Engineer: The target is a bacterial YCII-related domain-containing protein.

Target sequence: MQYAVLIYESEQDFADRPGLMPAYAAYSRALAEAGHMAGGEALQPTHTATTVRLRHGERQVQDGPFPDSKEQLGGFFLIDVPDLDAALTWAARCPAAERCAVEVRPVLAMEVP

Starting minibinder: SPVSDAELEMLRERLERVEEQVEERGPDNPEAQELLEEARRLFEALENADEDMSPSMLAALVFMLKFILSVIEMMA

In silico complex, binder last:
Amino acid sequence: MQYAVLIYESEQDFADRPGLMPAYAAYSRALAEAGHMAGGEALQPTHTATTVRLRHGERQVQDGPFPDSKEQLGGFFLIDVPDLDAALTWAARCPAAERCAVEVRPVLAMEVP
Amino acid sequence: SPVSDAELEMLRERLERVEEQVEERGPDNPEAQELLEEARRLFEALENADEDMSPSMLAALVFMLKFILSVIEMMA
Repeated sequence: MQYAVLIYESEQDFADRPGLMPAYAAYSRALAEAGHMAGGEALQPTHTATTVRLRHGERQVQDGPFPDSKEQLGGFFLIDVPDLDAALTWAARCPAAERCAVEVRPVLAMEVP
Repeated sequence: SPVSDAELEMLRERLERVEEQVEERGPDNPEAQELLEEARRLFEALENADEDMSPSMLAALVFMLKFILSVIEMMA
């Protein structure tokens, strides 16, 4: 079953990424060795983000991320594990879990024709 | 998730640009040099990957290479 592990980062967490690289490397390797790594991306800092809405046929564009909070989406892993308990165990091992927030969400399974 | 020839070439070009950036800053950045060495190792592992490499390991290598490259770029 596939889960998203969403990593939320403060501005300081973004700045500290070089020092966190060994921990993320170890985490990614552990996921891979267990056969659980399905994907992931590290996003650029939130000042590069743009929020877009369509209202009454008109495009509304705002600089910055959504939602407006101290911790913002900084990246994610996709993991393939048996159940939610396994997903929570792996999310707690993520380097971000001690510094900021890690959100676990099941990925909607979609059938391919 | 297999790495396409196009994606591998894009990663190669990005690695080359990062190598130039690190070299222009000179030898007084040992953290950037260490990260660059790791990026080279990860790229070689991807380039030399065969059909026996697990999809999970392939995904981890791609993720870590992209992450390391983005971190080096931010250090500029």

Analyst: Every structure and binding outcome here is a computed prediction, and none is an experimental measurement.

Engineer: The binder's Ala60, in helix 3, rests against the target's Ser28. Should Ala60→Val be avoided?

Analyst: Yes, predicted binding drops sharply, so the starting design remains the parent. Valine reaches the target's Ala32 and Met37 as well as Ser28, but binder Ser56 loses its hydrogen bond to the backbone of target His36. The branched side chain probably props apart surfaces that alanine lets sit close together.

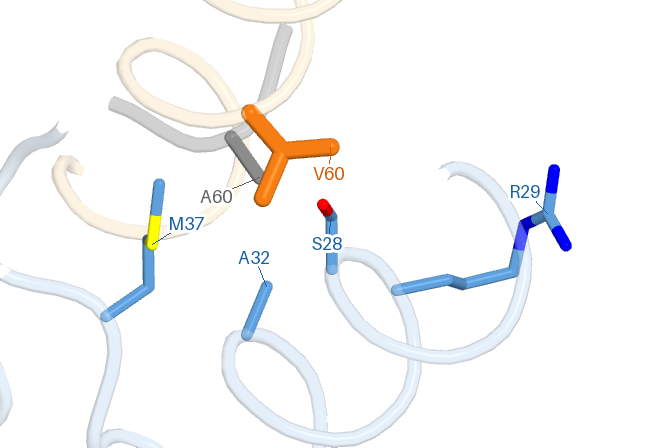
Ala60→Val beside target Ser28, Ala32 and Met37, with the old side chain gray, the new one orange and target residues blue. Throughout, dashed lines are the polar contacts of just the one model drawn; the text follows the consensus of the predictions, so the two can differ.

Engineer: Binder Leu35 in helix 2 and Ile68 in helix 3 both touch target Met21. Is Leu35→Phe + Ile68→Thr a good or bad idea?

Analyst: A good idea: predicted affinity rises, and this variant becomes the parent. Phe35 covers the target's Pro18 along with Met21, while Thr68 stays on Met21. The broad aromatic ring plausibly suits that nonpolar patch, though the substitutions come together and neither can be credited alone.

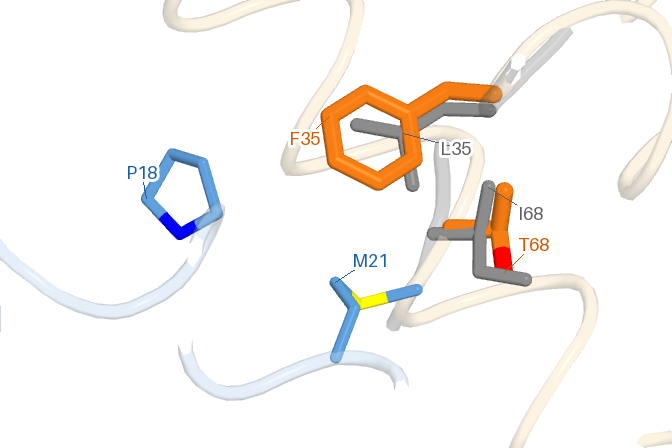
Leu35→Phe + Ile68→Thr with target Pro18 and Met21.

Engineer: Binder Val71, in helix 3, lies against that same Pro18 and Met21. Does Val71→Asp make the binder stickier?

Analyst: No, it is predicted to be far less sticky, and the parent stands. Asp71 keeps only Pro18. Binder Thr68 also comes off target Met21, binder Met64 leaves target Tyr24, and the Ser56 bond to target His36 disappears. Pressing a carboxylate against nonpolar groups strips it of water, a cost that likely unsettles the whole helix.

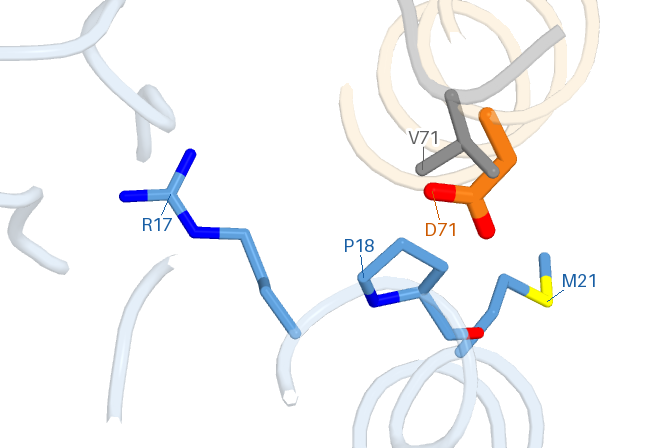
Val71→Asp near target Arg17, Pro18 and Met21.

Engineer: Binder Phe63 sits mid-helix 3, against target Met37, Gly40, Glu41 and Phe77. Would Phe63→Tyr strengthen the grip?

Analyst: No, modelled binding stays roughly where it was, so phenylalanine stays. Tyrosine meets the same residues, and binder Val71 picks up target Arg17. The ring seems to be what matters against these target strands, with the hydroxyl tolerated but finding no hydrogen bond across the interface.

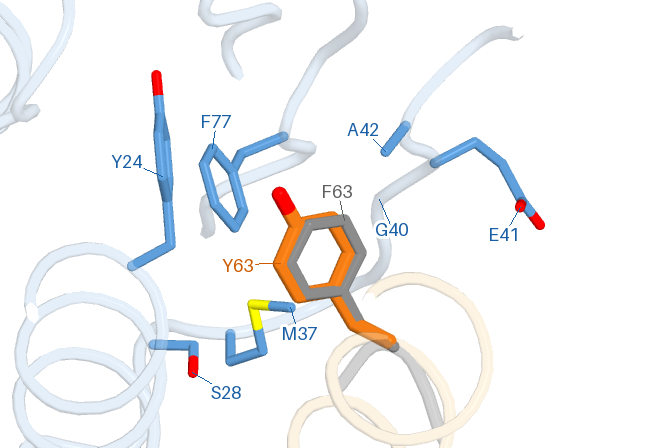
Phe63→Tyr among target Met37, Gly40, Glu41 and Phe77.

Engineer: Binder Ser70, further along helix 3, has no lasting contact with the target. Weaker or stronger with Ser70→Val?

Analyst: Stronger in the prediction, making this the new parent. Val70 nestles against Gln44 in a target loop. Binder Glu73 now hydrogen-bonds to that glutamine, and binder Met74 gains contact with target Arg17 and Pro45. Valine probably fills a gap that serine leaves, seating the end of the helix.

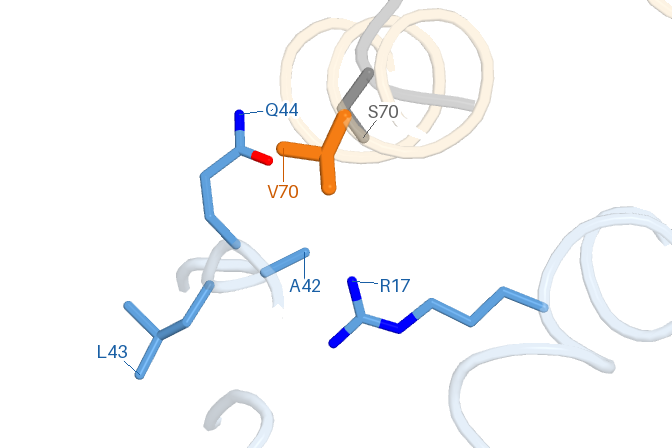
Ser70→Val near target Ala42, Leu43 and Gln44.

Engineer: Binder Pro55, at the start of helix 3, only grazes target Met37. Should Pro55→Lys be avoided?

Analyst: Not necessarily; it is predicted to be neutral, and the parent keeps proline. Lysine just brushes Met37 too, so the position seems too peripheral for its charge to matter.

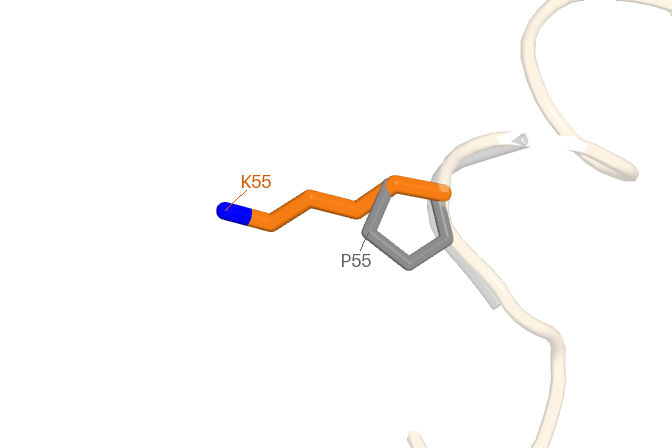
Pro55→Lys, with no target residue close enough to be drawn.

Engineer: In helix 3, binder Met57 touches target Ala32, and binder Lys66 forms a salt bridge with target Glu41. Met57→Trp + Lys66→Glu: good idea or bad?

Analyst: Bad; computed binding drops, and neither is kept. Trp57 spreads over the target's Arg29, Ala32 and Glu33, but Glu66 puts a negative charge beside Glu41. Trading attraction for repulsion is the likely cause, although the tryptophan's own effect cannot be separated out.

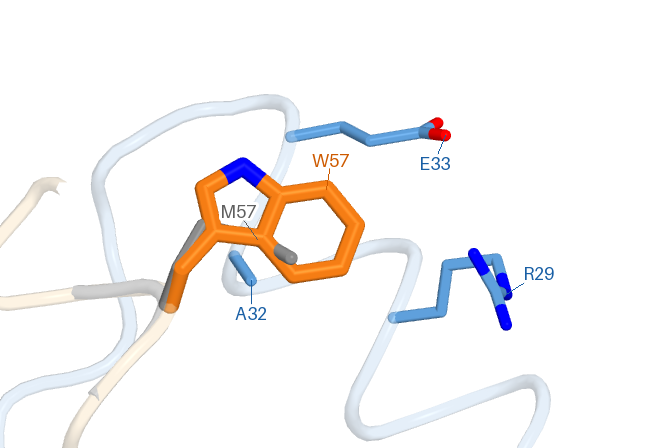
Met57→Trp beside target Arg29, Ala32 and Glu33.

Engineer: Binder Val62, in helix 3, makes no regular target contact, while Met74 near its end touches target Phe14, Arg17 and Pro45. Does Val62→Ala + Met74→Asn make it stickier?

Analyst: Yes, it is predicted to be stickier, and both pass into the new parent. Asn74 gives up Phe14 and Arg17, keeps Pro45 and hydrogen-bonds to target Gln44. Binder Phe63 gains target Ala42, and binder Lys66 bonds to the backbone of target Gly40. A short amide may suit this polar loop, but Ala62, though still off the target, could also help the helix settle.

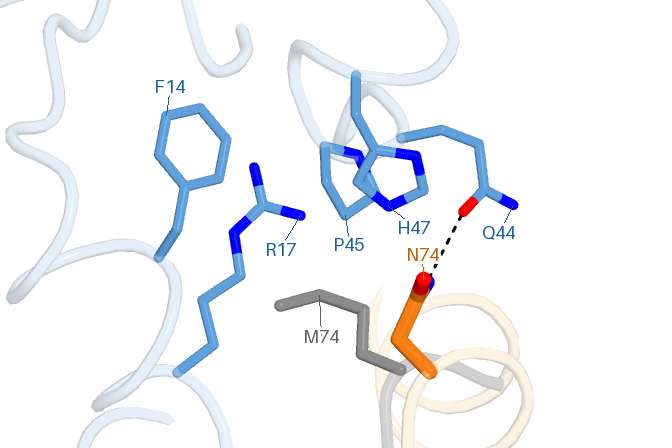
Met74→Asn with target Phe14, Arg17, Gln44 and Pro45.

Engineer: Binder Ala6, in helix 1, is off the interface, whereas Phe67 in helix 3 contacts target Arg17, Met21, Tyr24 and Ala42. Would Ala6→Gly + Phe67→Leu tighten the grip?

Analyst: No, predicted binding is about the same, and the parent is unchanged. Gly6 stays clear of the target. Leu67 loses Arg17 but holds Met21, Tyr24 and Ala42, so it apparently fills enough of this hydrophobic hollow.

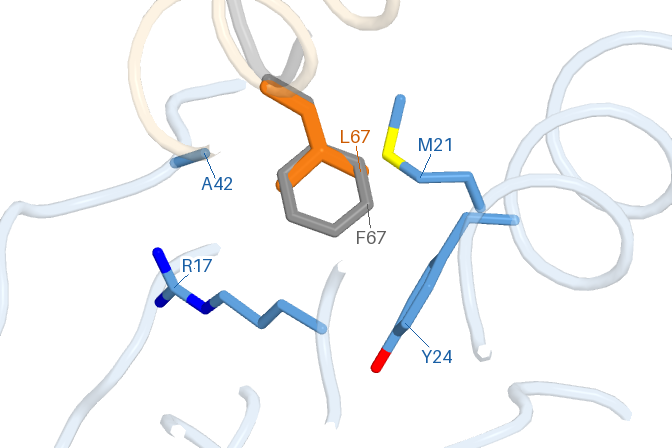
Phe67→Leu among target Arg17, Met21, Tyr24 and Ala42.

Engineer: Binder Glu37 and Glu38, in helix 2, have no consistent target partners. Weaker or stronger with Glu37→Gly + Glu38→Tyr?

Analyst: Neither, by the prediction, so both glutamates stay. Tyr38 reaches target Met21, while Gly37 engages nothing on the target. The added contact may be worth little, or glycine's tendency to loosen a helix may cancel it.

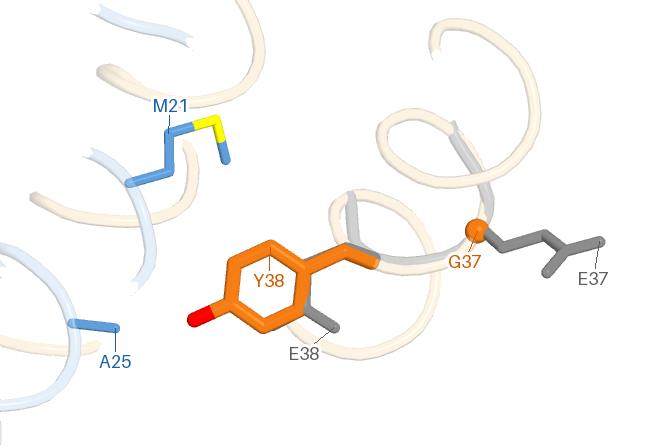
Glu37→Gly + Glu38→Tyr near target Met21 and Ala25.

Engineer: In the current parent, binder Pro55 still only skims target Met37. Should Pro55→Lys be avoided here?

Analyst: Not necessarily; it is again neutral in the prediction and is not adopted. Lysine remains at the fringe of Met37, apparently unaffected by the changes further along the helix.

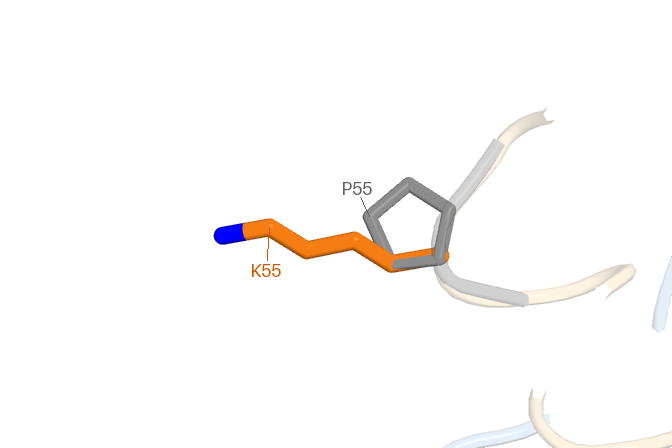
Pro55→Lys, with no target residue within drawing range.

Engineer: Binder Thr68 leans on target Met21. Is Thr68→Asp a good or bad idea?

Analyst: A bad one; predicted binding falls steeply, and threonine stays. The variant has no reliable placement on the target, so its contacts cannot be read. Isoleucine and threonine both offer Met21 some nonpolar surface, whereas aspartate brings a charge that is probably costly to bury there.

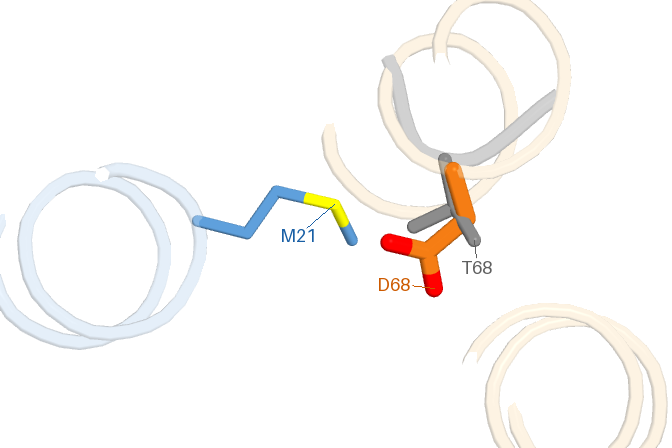
Thr68→Asp beside target Met21, with the variant overlaid on the parent's pose.

Engineer: Binder Phe67 sits among target Arg17, Met21, Tyr24 and Ala42. Does Phe67→Leu by itself make the binder stickier?

Analyst: No, it is modelled as about equally sticky, so the parent holds. Leucine again keeps all but Arg17. Binder Val70 gains target Ala42 as Phe63 loses it, and binder Val71 slips off target Met21. The ring itself appears dispensable, with neighbors adjusting around the smaller hydrophobe.

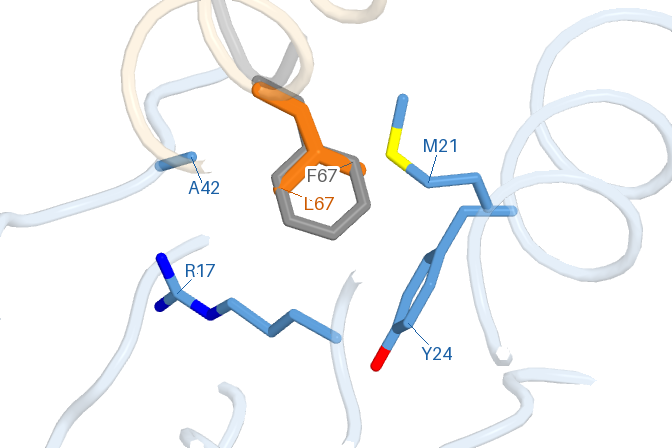
Phe67→Leu with target Arg17, Met21, Tyr24 and Ala42.

Engineer: In helix 3, binder Met64 lies on target Tyr24, Ala25 and Ser28, and binder Glu73 hydrogen-bonds to target Gln44. Would Met64→Phe + Glu73→Met strengthen the grip?

Analyst: No, it weakens the predicted grip, and the parent is retained. Phe64 keeps Tyr24 and Ala25 but swaps Ser28 for Met21. Binder Ala60 also leaves Ser28, though binder Ser56 gains a bond to the backbone of target Ala32. Met73 loses the Gln44 bond and finds no stable replacement. The rigid ring, the missing bond or both could be responsible.

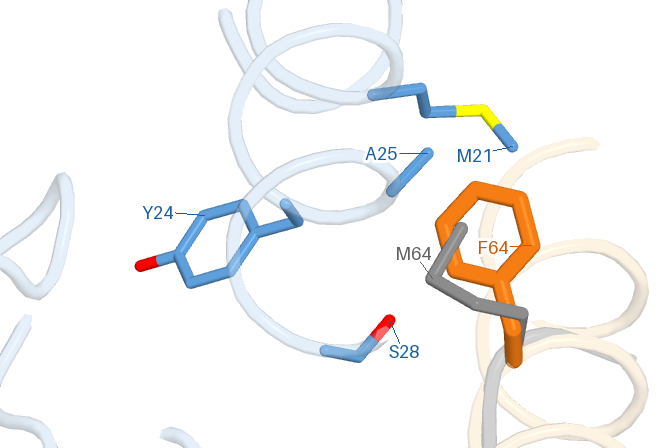
Met64→Phe against target Met21, Tyr24, Ala25 and Ser28.

Engineer: Binder Glu31, in helix 2, just brushes target Pro18, and Phe67 occupies its hollow by target Met21 and Tyr24. Weaker or stronger with Glu31→Gln + Phe67→Leu?

Analyst: Neither; computed binding holds level, and nothing carries forward. Gln31 is just as marginal, and Leu67 makes its earlier contacts. Again binder Val70 gains target Ala42 and Val71 loses target Met21. Binder Glu7 comes near the like-charged target Glu41, at no evident cost.

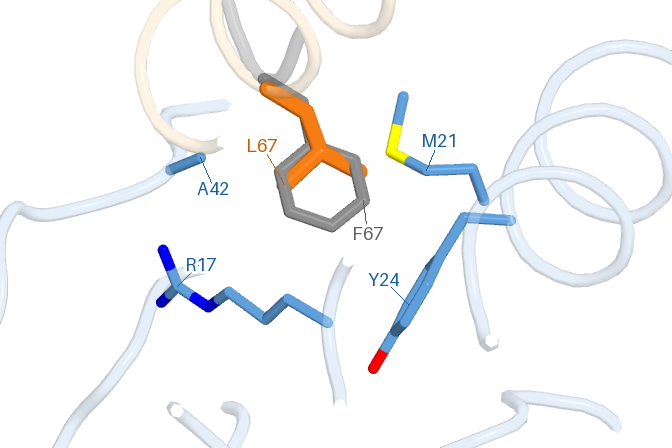
Phe67→Leu beside target Arg17, Met21, Tyr24 and Ala42.

Engineer: Binder Gln21, in helix 1, does not engage the target, unlike Phe67 with its contacts from target Arg17 to Ala42. Should Gln21→Leu + Phe67→Leu be avoided?

Analyst: Not necessarily; the pair is predicted to be neutral, leaving the parent in place. Binder Leu21 stays off the target, and Leu67 again gives up only Arg17. That fits a helix 1 position with little role in the interface.

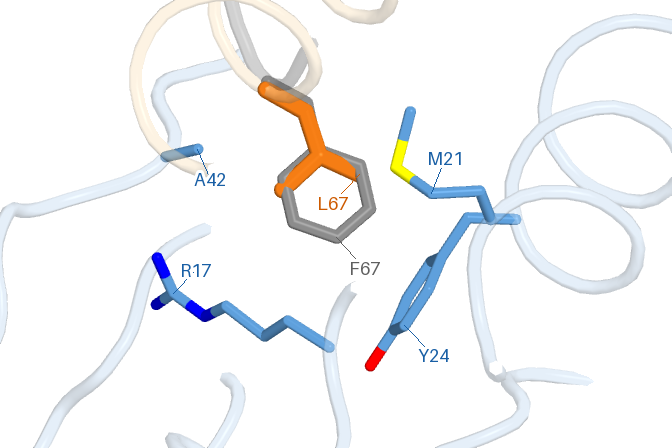
Phe67→Leu surrounded by target Arg17, Met21, Tyr24 and Ala42.

Engineer: Binder Glu31 grazes target Pro18, and binder Val70 rests on target Gln44. Glu31→Ile + Val70→Ala: good idea or bad?

Analyst: Bad; predicted binding drops, and both are set aside. Ile31 has no dependable target contact, and Ala70 only skims the target's Arg17 and Gln44. Since valine also beats serine here, lost bulk at position 70 is the likelier cause, though Ile31 may contribute.

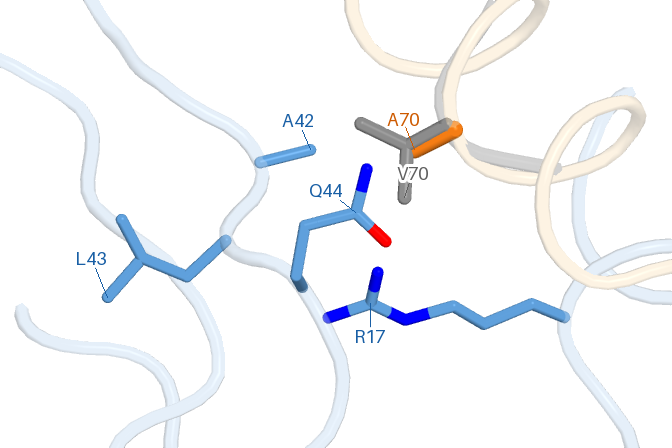
Val70→Ala near target Arg17, Ala42 and Gln44.

Engineer: Which design comes out best overall?

Analyst: The one carrying Leu35→Phe + Val62→Ala + Ile68→Thr + Ser70→Val + Met74→Asn. It is predicted to bind far better than the start, with a confidently modelled interface.

Final minibinder: SPVSDAELEMLRERLERVEEQVEERGPDNPEAQEFLEEARRLFEALENADEDMSPSMLAALAFMLKFTLVVIENMA

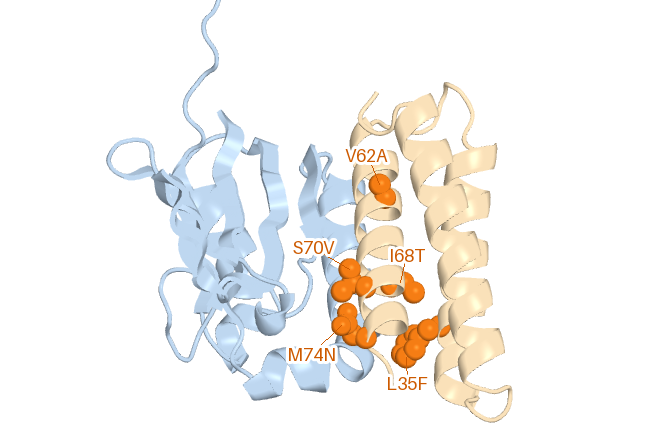
The final complex, with the target pale blue, the binder pale orange and side chains that differ from the start as orange spheres.

Engineer: What does this target want from a binder?

Analyst: The predictions favor an interface carried by helix 3, with a hydrophobic center. Binder position 63 takes phenylalanine or tyrosine against target Met37 and Phe77, and position 67 takes phenylalanine or leucine by target Met21 and Tyr24. Alanine is preferred at 60, facing target Ser28, with methionine beside it at 64. The target's Pro18 and Met21 favor uncharged partners, here Phe35, Thr68 and Val71, and its Gln44 favors valine's bulk at 70.

Polar contacts border that center: binder Ser56 to the backbone of target His36 and Met37, binder Lys66 to target Glu41, and binder Glu73 and Asn74 to target Gln44. Their individual worth is less certain, since none is changed alone.

The predictions argue most strongly against aspartate at binder positions 68 or 71 and valine at 60. Paired substitutions also suggest avoiding a negative charge at 66, shrinking position 70, and combining a ring at 64 with loss of the hydrogen bond at 73.